Our target was tRNA-dihydrouridine(20/20a) synthase.

Target sequence: MNVNKTAPNGAETRANQGSQANKPSRRMSVAPMLDWTDRHYRYFARQITRHTWLYTEMVTTGALLNGDVARHLRFDEAEHPVALQLGGSEPSELAACAKLAQEWGYDEVNLNVGCPSERVQKGAFGACLMAEPQLVSDCVKAMRDAVEIDVTVKHRIGIDQIEHYDYLREFVDTVAEAGCHTFIVHARNAILKGLSPKENREIPPLKYDYVYRLKRERPDLEILINGGVKTNAEIAEHLKHVDGVMVGREAYHNPWLMAEWDALFYGDAAAGPEREAVVDAMMPYVTARLGDGSNVRHIARHILGLFQGLPGARNWRRMLSDAKLLDGADAGLLRQAYEATQAGRRS

Starting minibinder: GVTKGELKARFEKLIYFLFQNPDMAGDPEAKELANRMLKSILNEIARIFPELPRARGLTMKDIDEFLKWARKNKKPLSLDGFIEWIKEKLR

This is the structural model for those sequences.
Amino acid sequence: MNVNKTAPNGAETRANQGSQANKPSRRMSVAPMLDWTDRHYRYFARQITRHTWLYTEMVTTGALLNGDVARHLRFDEAEHPVALQLGGSEPSELAACAKLAQEWGYDEVNLNVGCPSERVQKGAFGACLMAEPQLVSDCVKAMRDAVEIDVTVKHRIGIDQIEHYDYLREFVDTVAEAGCHTFIVHARNAILKGLSPKENREIPPLKYDYVYRLKRERPDLEILINGGVKTNAEIAEHLKHVDGVMVGREAYHNPWLMAEWDALFYGDAAAGPEREAVVDAMMPYVTARLGDGSNVRHIARHILGLFQGLPGARNWRRMLSDAKLLDGADAGLLRQAYEATQAGRRS
Amino acid sequence: GVTKGELKARFEKLIYFLFQNPDMAGDPEAKELANRMLKSILNEIARIFPELPRARGLTMKDIDEFLKWARKNKKPLSLDGFIEWIKEKLR
Repeated sequence: MNVNKTAPNGAETRANQGSQANKPSRRMSVAPMLDWTDRHYRYFARQITRHTWLYTEMVTTGALLNGDVARHLRFDEAEHPVALQLGGSEPSELAACAKLAQEWGYDEVNLNVGCPSERVQKGAFGACLMAEPQLVSDCVKAMRDAVEIDVTVKHRIGIDQIEHYDYLREFVDTVAEAGCHTFIVHARNAILKGLSPKENREIPPLKYDYVYRLKRERPDLEILINGGVKTNAEIAEHLKHVDGVMVGREAYHNPWLMAEWDALFYGDAAAGPEREAVVDAMMPYVTARLGDGSNVRHIARHILGLFQGLPGARNWRRMLSDAKLLDGADAGLLRQAYEATQAGRRS
Repeated sequence: GVTKGELKARFEKLIYFLFQNPDMAGDPEAKELANRMLKSILNEIARIFPELPRARGLTMKDIDEFLKWARKNKKPLSLDGFIEWIKEKLR
């Protein structure tokens, strides 16, 4: 399947037909995670949870404006509600990319405030966008003026030594002036000093209380909390204080965490999935992707955690990581790996 | 192969990733991903810029040096800036 199209959800001129359908709240979401939340992971996650918002890994404005748009923006209709996360700091470029997101049928475009600022990209010494609230506001305004879909931001609570709540609140107030309604807050400071990954820095503490306070003081805004969330009990506790929870690494490494989200957090009493049903749903997806140039390993790498915590999990991971088995494989390998998880039990 | 435009995008992604994960020592998965991204970028640089054959030998420590150099000299954190730095460092 070749998805190198300008507008996959309809005519090139109109991509927003049907995009105004009622969407689930952002009560649950999986964080954008570079190299992890590609379309294969998102399709897999959708087999486990129906209402959860899914985010692409970050796509830079340079990649979209100068590269193969379809390669970056293609997604399966099952992924809805789905959001495109953008990295960039130039308002006009972000506006152009937001328009592409709408044309491709995304439900939201999200600005990664953790990106280097325009000043750093152009050779000026600077910081991430978190340090430049007015520039973020200008970027959001430009994107909002270009599209009808939601424009949201994902940001931290502050930078380096700026750990006062007032900084977070002033940042949010500034960006809200541009009309931004939804803020996804990673509850740690950004660290700009020592940008090298080799520097040995203490990880800033999670300050969930700042995010809770922000929601209390700005109840008119949709506030999601992110950072360090690992259990459904923690999610339930956060949801007493904020509008939604965005889960990162745990949703990738232990994807079955998501299996209860529809029932617990959306009130959808429909039966949750069975692991075998997820395997069964993934097989035709794999077959289709082989037809369009992917291979099993590109998909298998994202589903290794499906049996985490269960007997047979090691066999599942081993078979789907074995280069000899992956070479030339088809969707049948998923079935074989599933059966290996069961045969070891003498079940 | 990867085009120069695609390589530019890959380099931008690495830089953005490093800004979001400044403490790699506490995060082995982020460190592994950063190293894989860098190795992929360096292999393509060596292919596209055959005058820089020793680019394959650079490590994440060299990215740290590049970032420090770029900050001091007010150079862009882009592929072009990185190539300029490599040419100065490896000449």

Every structure and effect you will hear about was computed, not measured.

## Variant 1: R71S

We began in binder helix 4, where R71, resting against target F125, became serine. Predicted binding was essentially unchanged, and the starting design remained the incumbent. Serine still reached F125, so the long, charged side chain seemed dispensable.

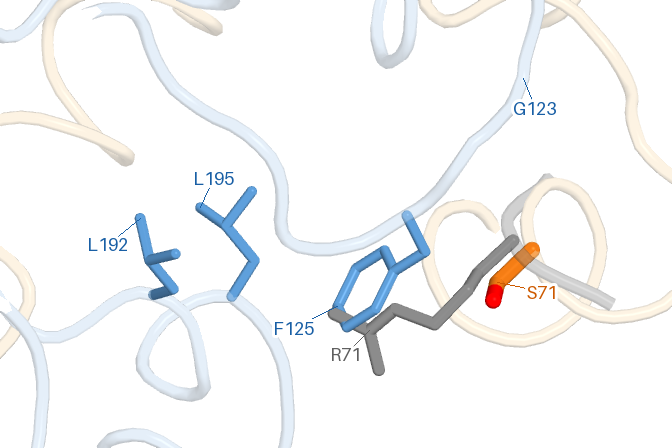
R71S near target F125 and L195, with the old side chain gray, the new one orange and target residues blue. Dashes in these pictures mark polar contacts in a single prediction; the text counts only contacts that most of the models share.

## Variant 2: E12I+E29Q

In helix 1, E12 hydrogen-bonded to target T60; in helix 2, E29 lay against target W36 and hydrogen-bonded to H253. Replacing both was predicted to diminish binding sharply. The binder could not be placed reliably, so blaming lost polar contacts would be a guess.

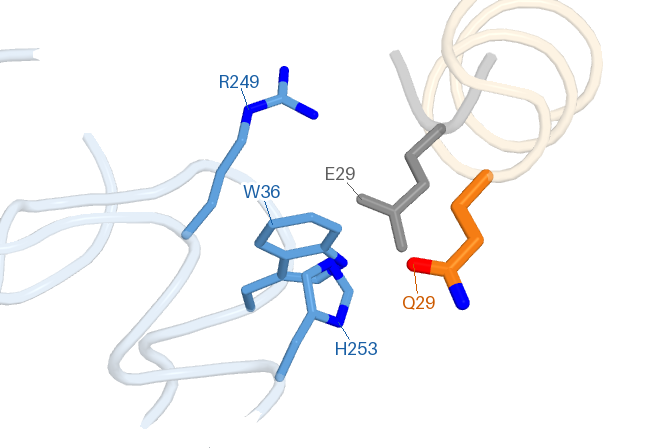
E29Q beside target W36, R249 and H253.

## Variant 3: Q20E+M24K

Helix 1 residue Q20 hydrogen-bonded to target N112 and, through its backbone, R156, while loop residue M24 touched target P197. The modelled interface held level. E20 added a salt bridge to R156, perhaps offsetting the lost N112 and P197 contacts. Neither replacement was kept.

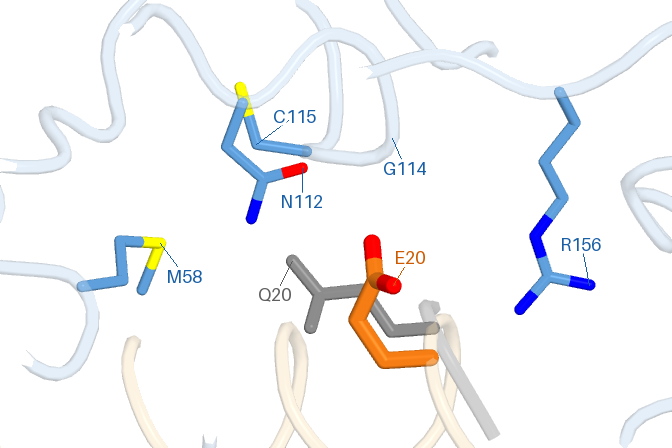
Q20E beside target N112 and R156.

## Variant 4: F19I

Also in helix 1, F19 nestled among target P116, C128 and L195. With isoleucine, the design was expected to bind about equally well, and the incumbent stayed. I19 retained P116 and L195, apparently enough hydrophobic contact, although binder E12 lost its hydrogen bond.

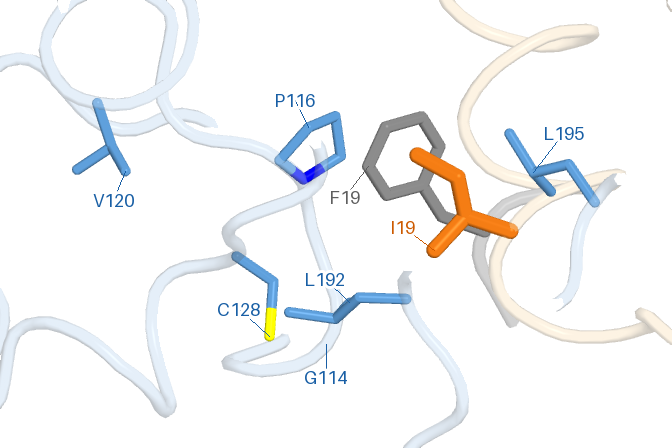
F19I among target P116, C128 and L195.

## Variant 5: F19Y

Now take the same phenylalanine, against target P116, C128 and L195, and add a hydroxyl. This was predicted to boost binding, giving us a new incumbent. Y19 hydrogen-bonded to the backbone of target G126, probably anchoring a ring that still met P116 and C128.

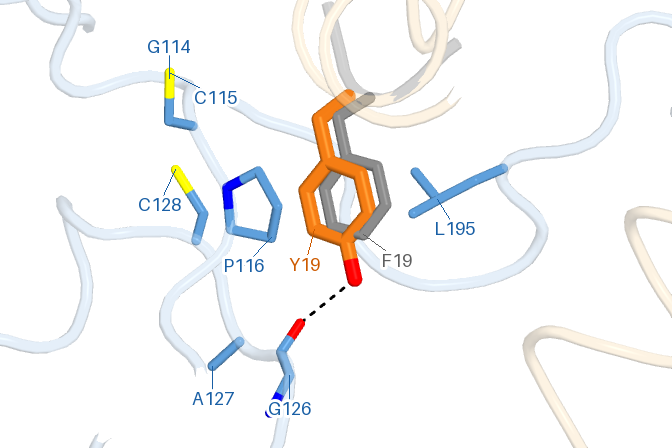
F19Y among target P116, G126 and C128.

## Variant 6: G26K

Loop residue G26 had no lasting target partner. The lysine variant was expected to be a weaker binder. K26 found no partner either, while binder Q20 left target N112 and binder E12 approached the like-charged target E118. Losing glycine's flexibility may have mattered in this version of the loop.

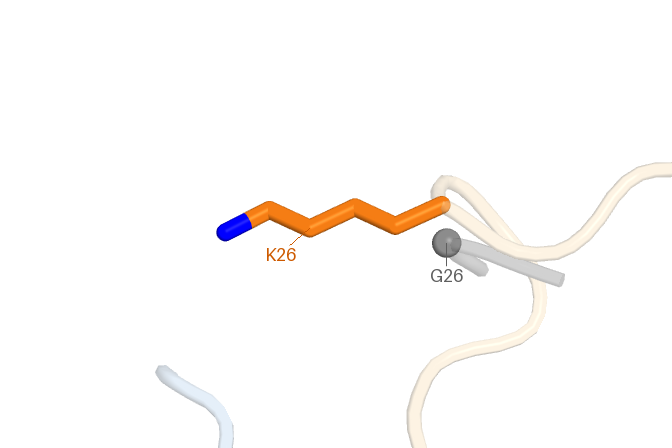
G26K, with no target residue near enough to draw.

## Variant 7: Q20N+D64A

Binder Q20 leaned on target N112 and bonded to R156; D64, in helix 4, grazed target G194. With both replaced, the modelled interface deteriorated badly. The binder shifted, A64 met target L195, N20 scarcely reached either partner, and binder E12 left target T60. Those lost anchors could explain it, but either replacement might have been responsible.

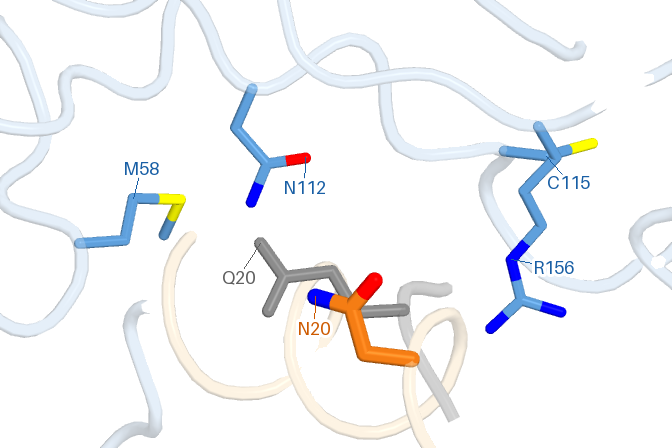
Q20N near target N112 and R156.

## Variant 8: I15Q+R36K

I15, in helix 1, brushed target P116, and R36, in helix 2, formed a salt bridge with target D35. These replacements were predicted to diminish binding. K36 preserved the bridge, but Q15 had no stable contact. A shift that loosened packing at target T60 and N112 was a plausible cause.

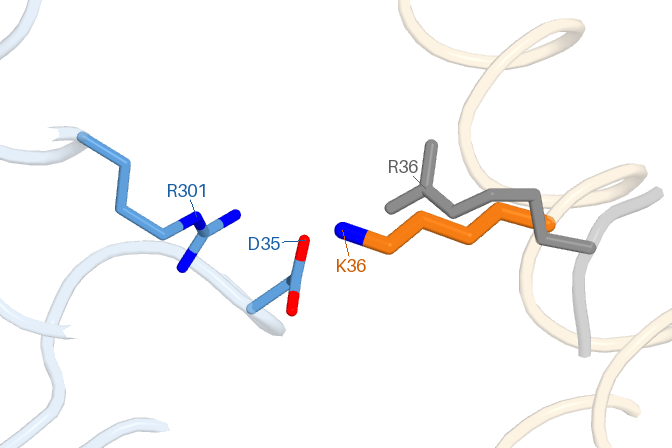
R36K beside target D35 and R301.

## Variant 9: A70L

Back in helix 4, A70 only skimmed target F125. With leucine there, the modelled interface deteriorated. L70 found no lasting partner, and contacts with target T60 and L34 were lost, suggesting that the extra bulk had changed how the binder sat.

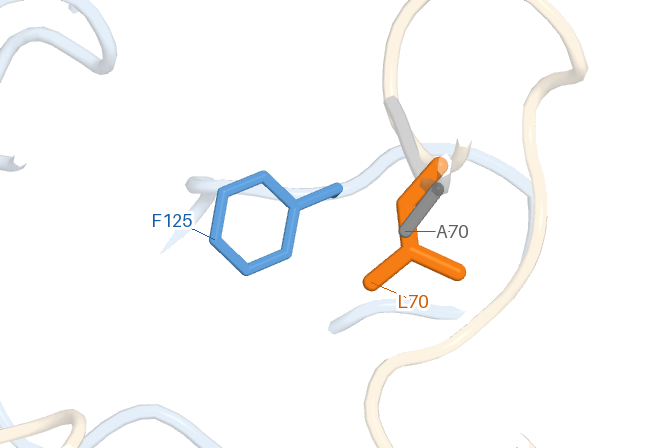
A70L near target F125, with the old binder laid onto the new pose.

## Variant 10: D27Q+S78Q

Both positions lay in binder loops: D27 formed a salt bridge with target R249, while S78 had no regular partner. The result was expected to be a weaker binder. Q78 stayed unengaged and neutral Q27 hardly reached R249, making the missing charge pair our likeliest suspect.

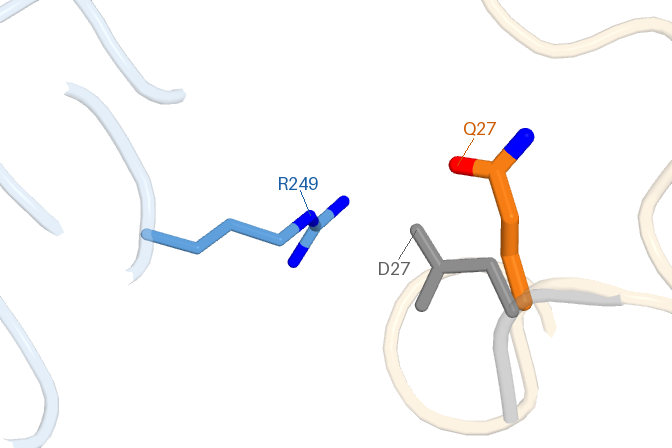
D27Q beside target R249.

## Variant 11: Y16F+Q20D

In helix 1, Y16 sat among target M58, T60, G87, C115 and P116, while binder Q20 met target N112 and R156. The modelled interface improved, and both replacements joined F19Y in the incumbent. F16 kept its neighbours and added target Q121; D20 hydrogen-bonded to N112. The hydroxyl seemed unnecessary and the short carboxylate well placed, but we could not divide the credit.

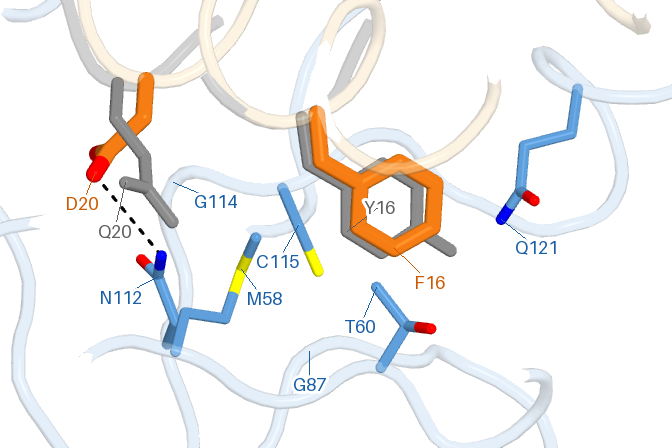
Y16F+Q20D among target M58, T60, N112 and Q121.

## Variant 12: K75R+L77V

In a binder loop, K75 brushed target K122 and G123, while L77 rested on target V120 and shared a backbone hydrogen bond with Q121. This pair was predicted to diminish binding. R75 and V77 merely grazed target F125 and G126, respectively. Perhaps the shorter, branched valine could not hold the loop in place.

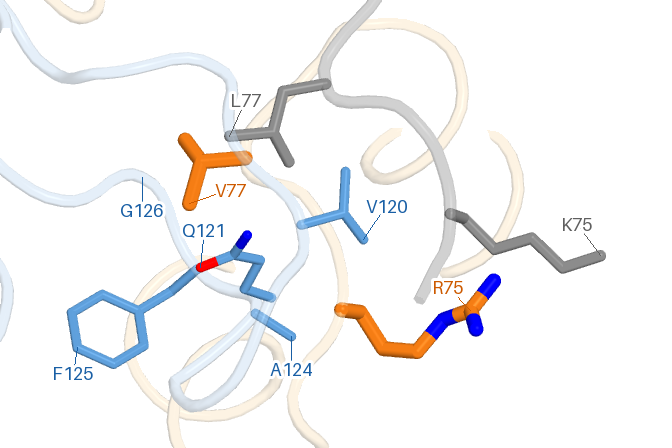
K75R+L77V near target V120, Q121, F125 and G126.

## Variant 13: D23Y+G26K

In the loop after helix 1, D23 lay against target I203, which G26 touched only lightly. This variant was expected to be a stronger binder and became the incumbent. Y23 spread across target R188, I191, R201, I203 and P204 and hydrogen-bonded to the backbone of N189, while binder K26 settled against I203.

Remember that G26K alone had fared worse. That pointed toward tyrosine's broad surface as the benefit, though D23Y was never tried separately.

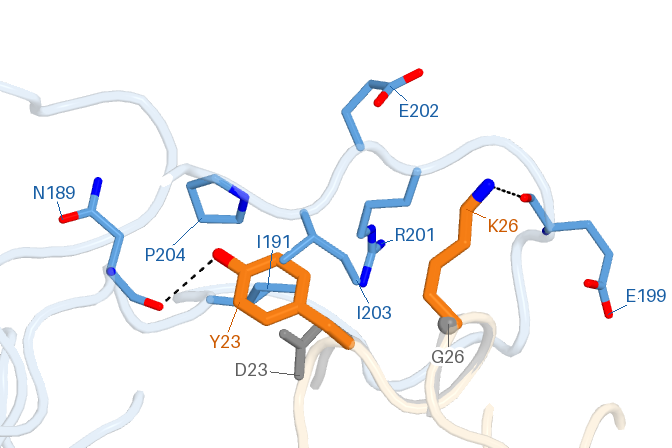
D23Y+G26K among target N189, I191, R201 and I203.

## Variant 14: F17Y+L18E

On helix 1, F17 contacted target L34, and L18 just reached target L195. After these replacements, the modelled interface deteriorated severely. No trustworthy pose emerged, so contacts offered no explanation, though adding polarity at hydrophobic positions may have disturbed packing.

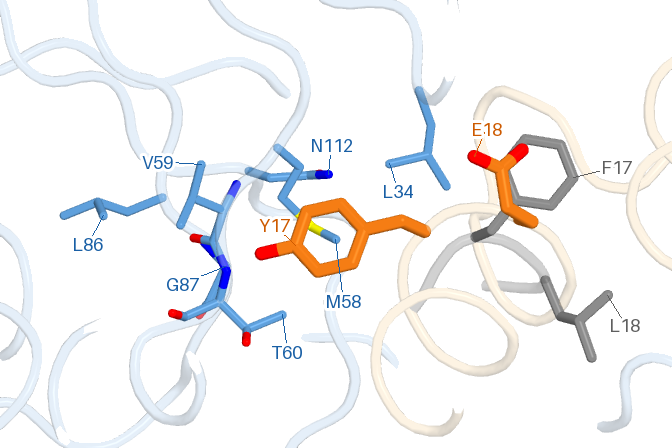
F17Y+L18E laid onto the earlier design's pose, near target L34, M58 and T60.

## Variant 15: A25N+L33A

Loop residue A25 rested on target P197, and L33, in helix 2, on target D35. Together, the replacements were predicted to diminish binding greatly. N25 hydrogen-bonded to the backbone of target K198, but A33 scarcely met D35, and binder Y19, P22 and Y23 each lost some packing. The new contacts apparently could not compensate.

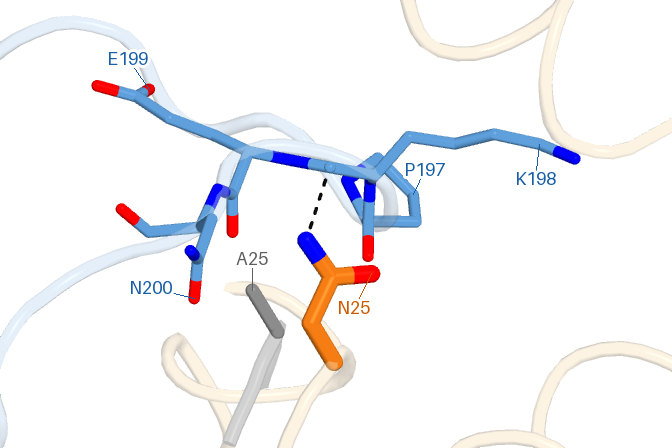
A25N beside target P197 and K198.

## Variant 16: Y19N+K75L

Binder Y19 held target G126 by a hydrogen bond amid P116, C128 and L195, while loop residue K75 skimmed target F125. The prediction was for a weaker binder. N19 only brushed target C115 and I191, as L75 did target V120. Since phenylalanine and isoleucine had both served at position 19, asparagine was probably too small and polar.

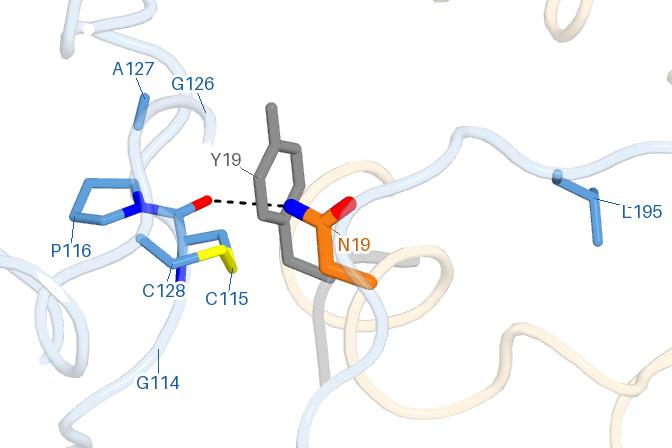
Y19N among target P116, G126, C128 and L195.

## Variant 17: D20E+R36Y

Binder D20 bonded through its backbone to target R156, and binder R36 paired with target D35. Here the modelled interface deteriorated markedly. E20 kept the backbone bond, but Y36 lost the salt bridge, and binder F16 and Y19 shed contacts. Glutamate had been tolerated at position 20 in variant 3, so suspicion fell on R36Y, without proof.

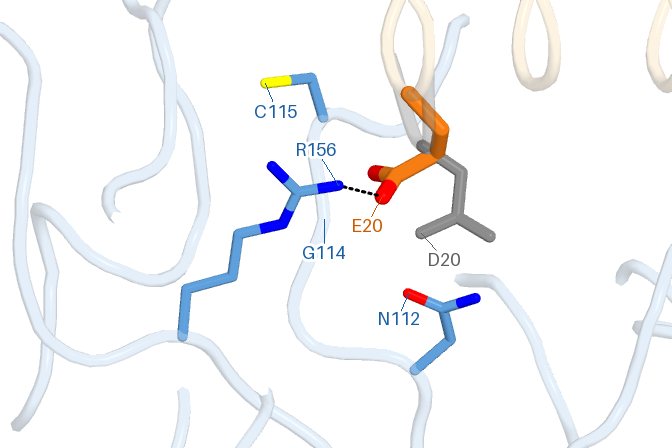
D20E beside target N112 and R156.

## What the predictions favored

The best design was variant 13, carrying Y16F+F19Y+Q20D+D23Y+G26K, and it was expected to be a far stronger binder than the start.

Final sequence: GVTKGELKARFEKLIFFLYDNPYMAKDPEAKELANRMLKSILNEIARIFPELPRARGLTMKDIDEFLKWARKNKKPLSLDGFIEWIKEKLR

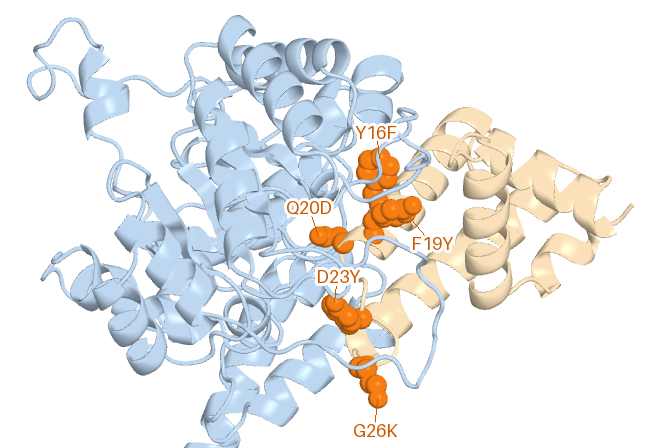
The final complex, with the target pale blue, the binder pale orange and side chains that differ from the start as orange spheres.

So what did this target want? The predictions favored aromatic rings on binder helix 1 and the following loop: F16 against target M58 and P116, F17 against target L34, and tyrosines at 19 and 23 that combined packing with hydrogen bonds to the target's backbone. Binder position 20 accommodated an acid, with aspartate in the best design.

Around that core, they favored keeping binder E12 for target T60, acids at 27 and 29 for target R249, and leucine at 33 with arginine at 36 for target D35. The things to avoid, inferred mostly from paired replacements, were removing those charges, shrinking or adding polarity to hydrophobic contacts without a new partner, disturbing the binder loop at L77, and adding bulk at binder A70.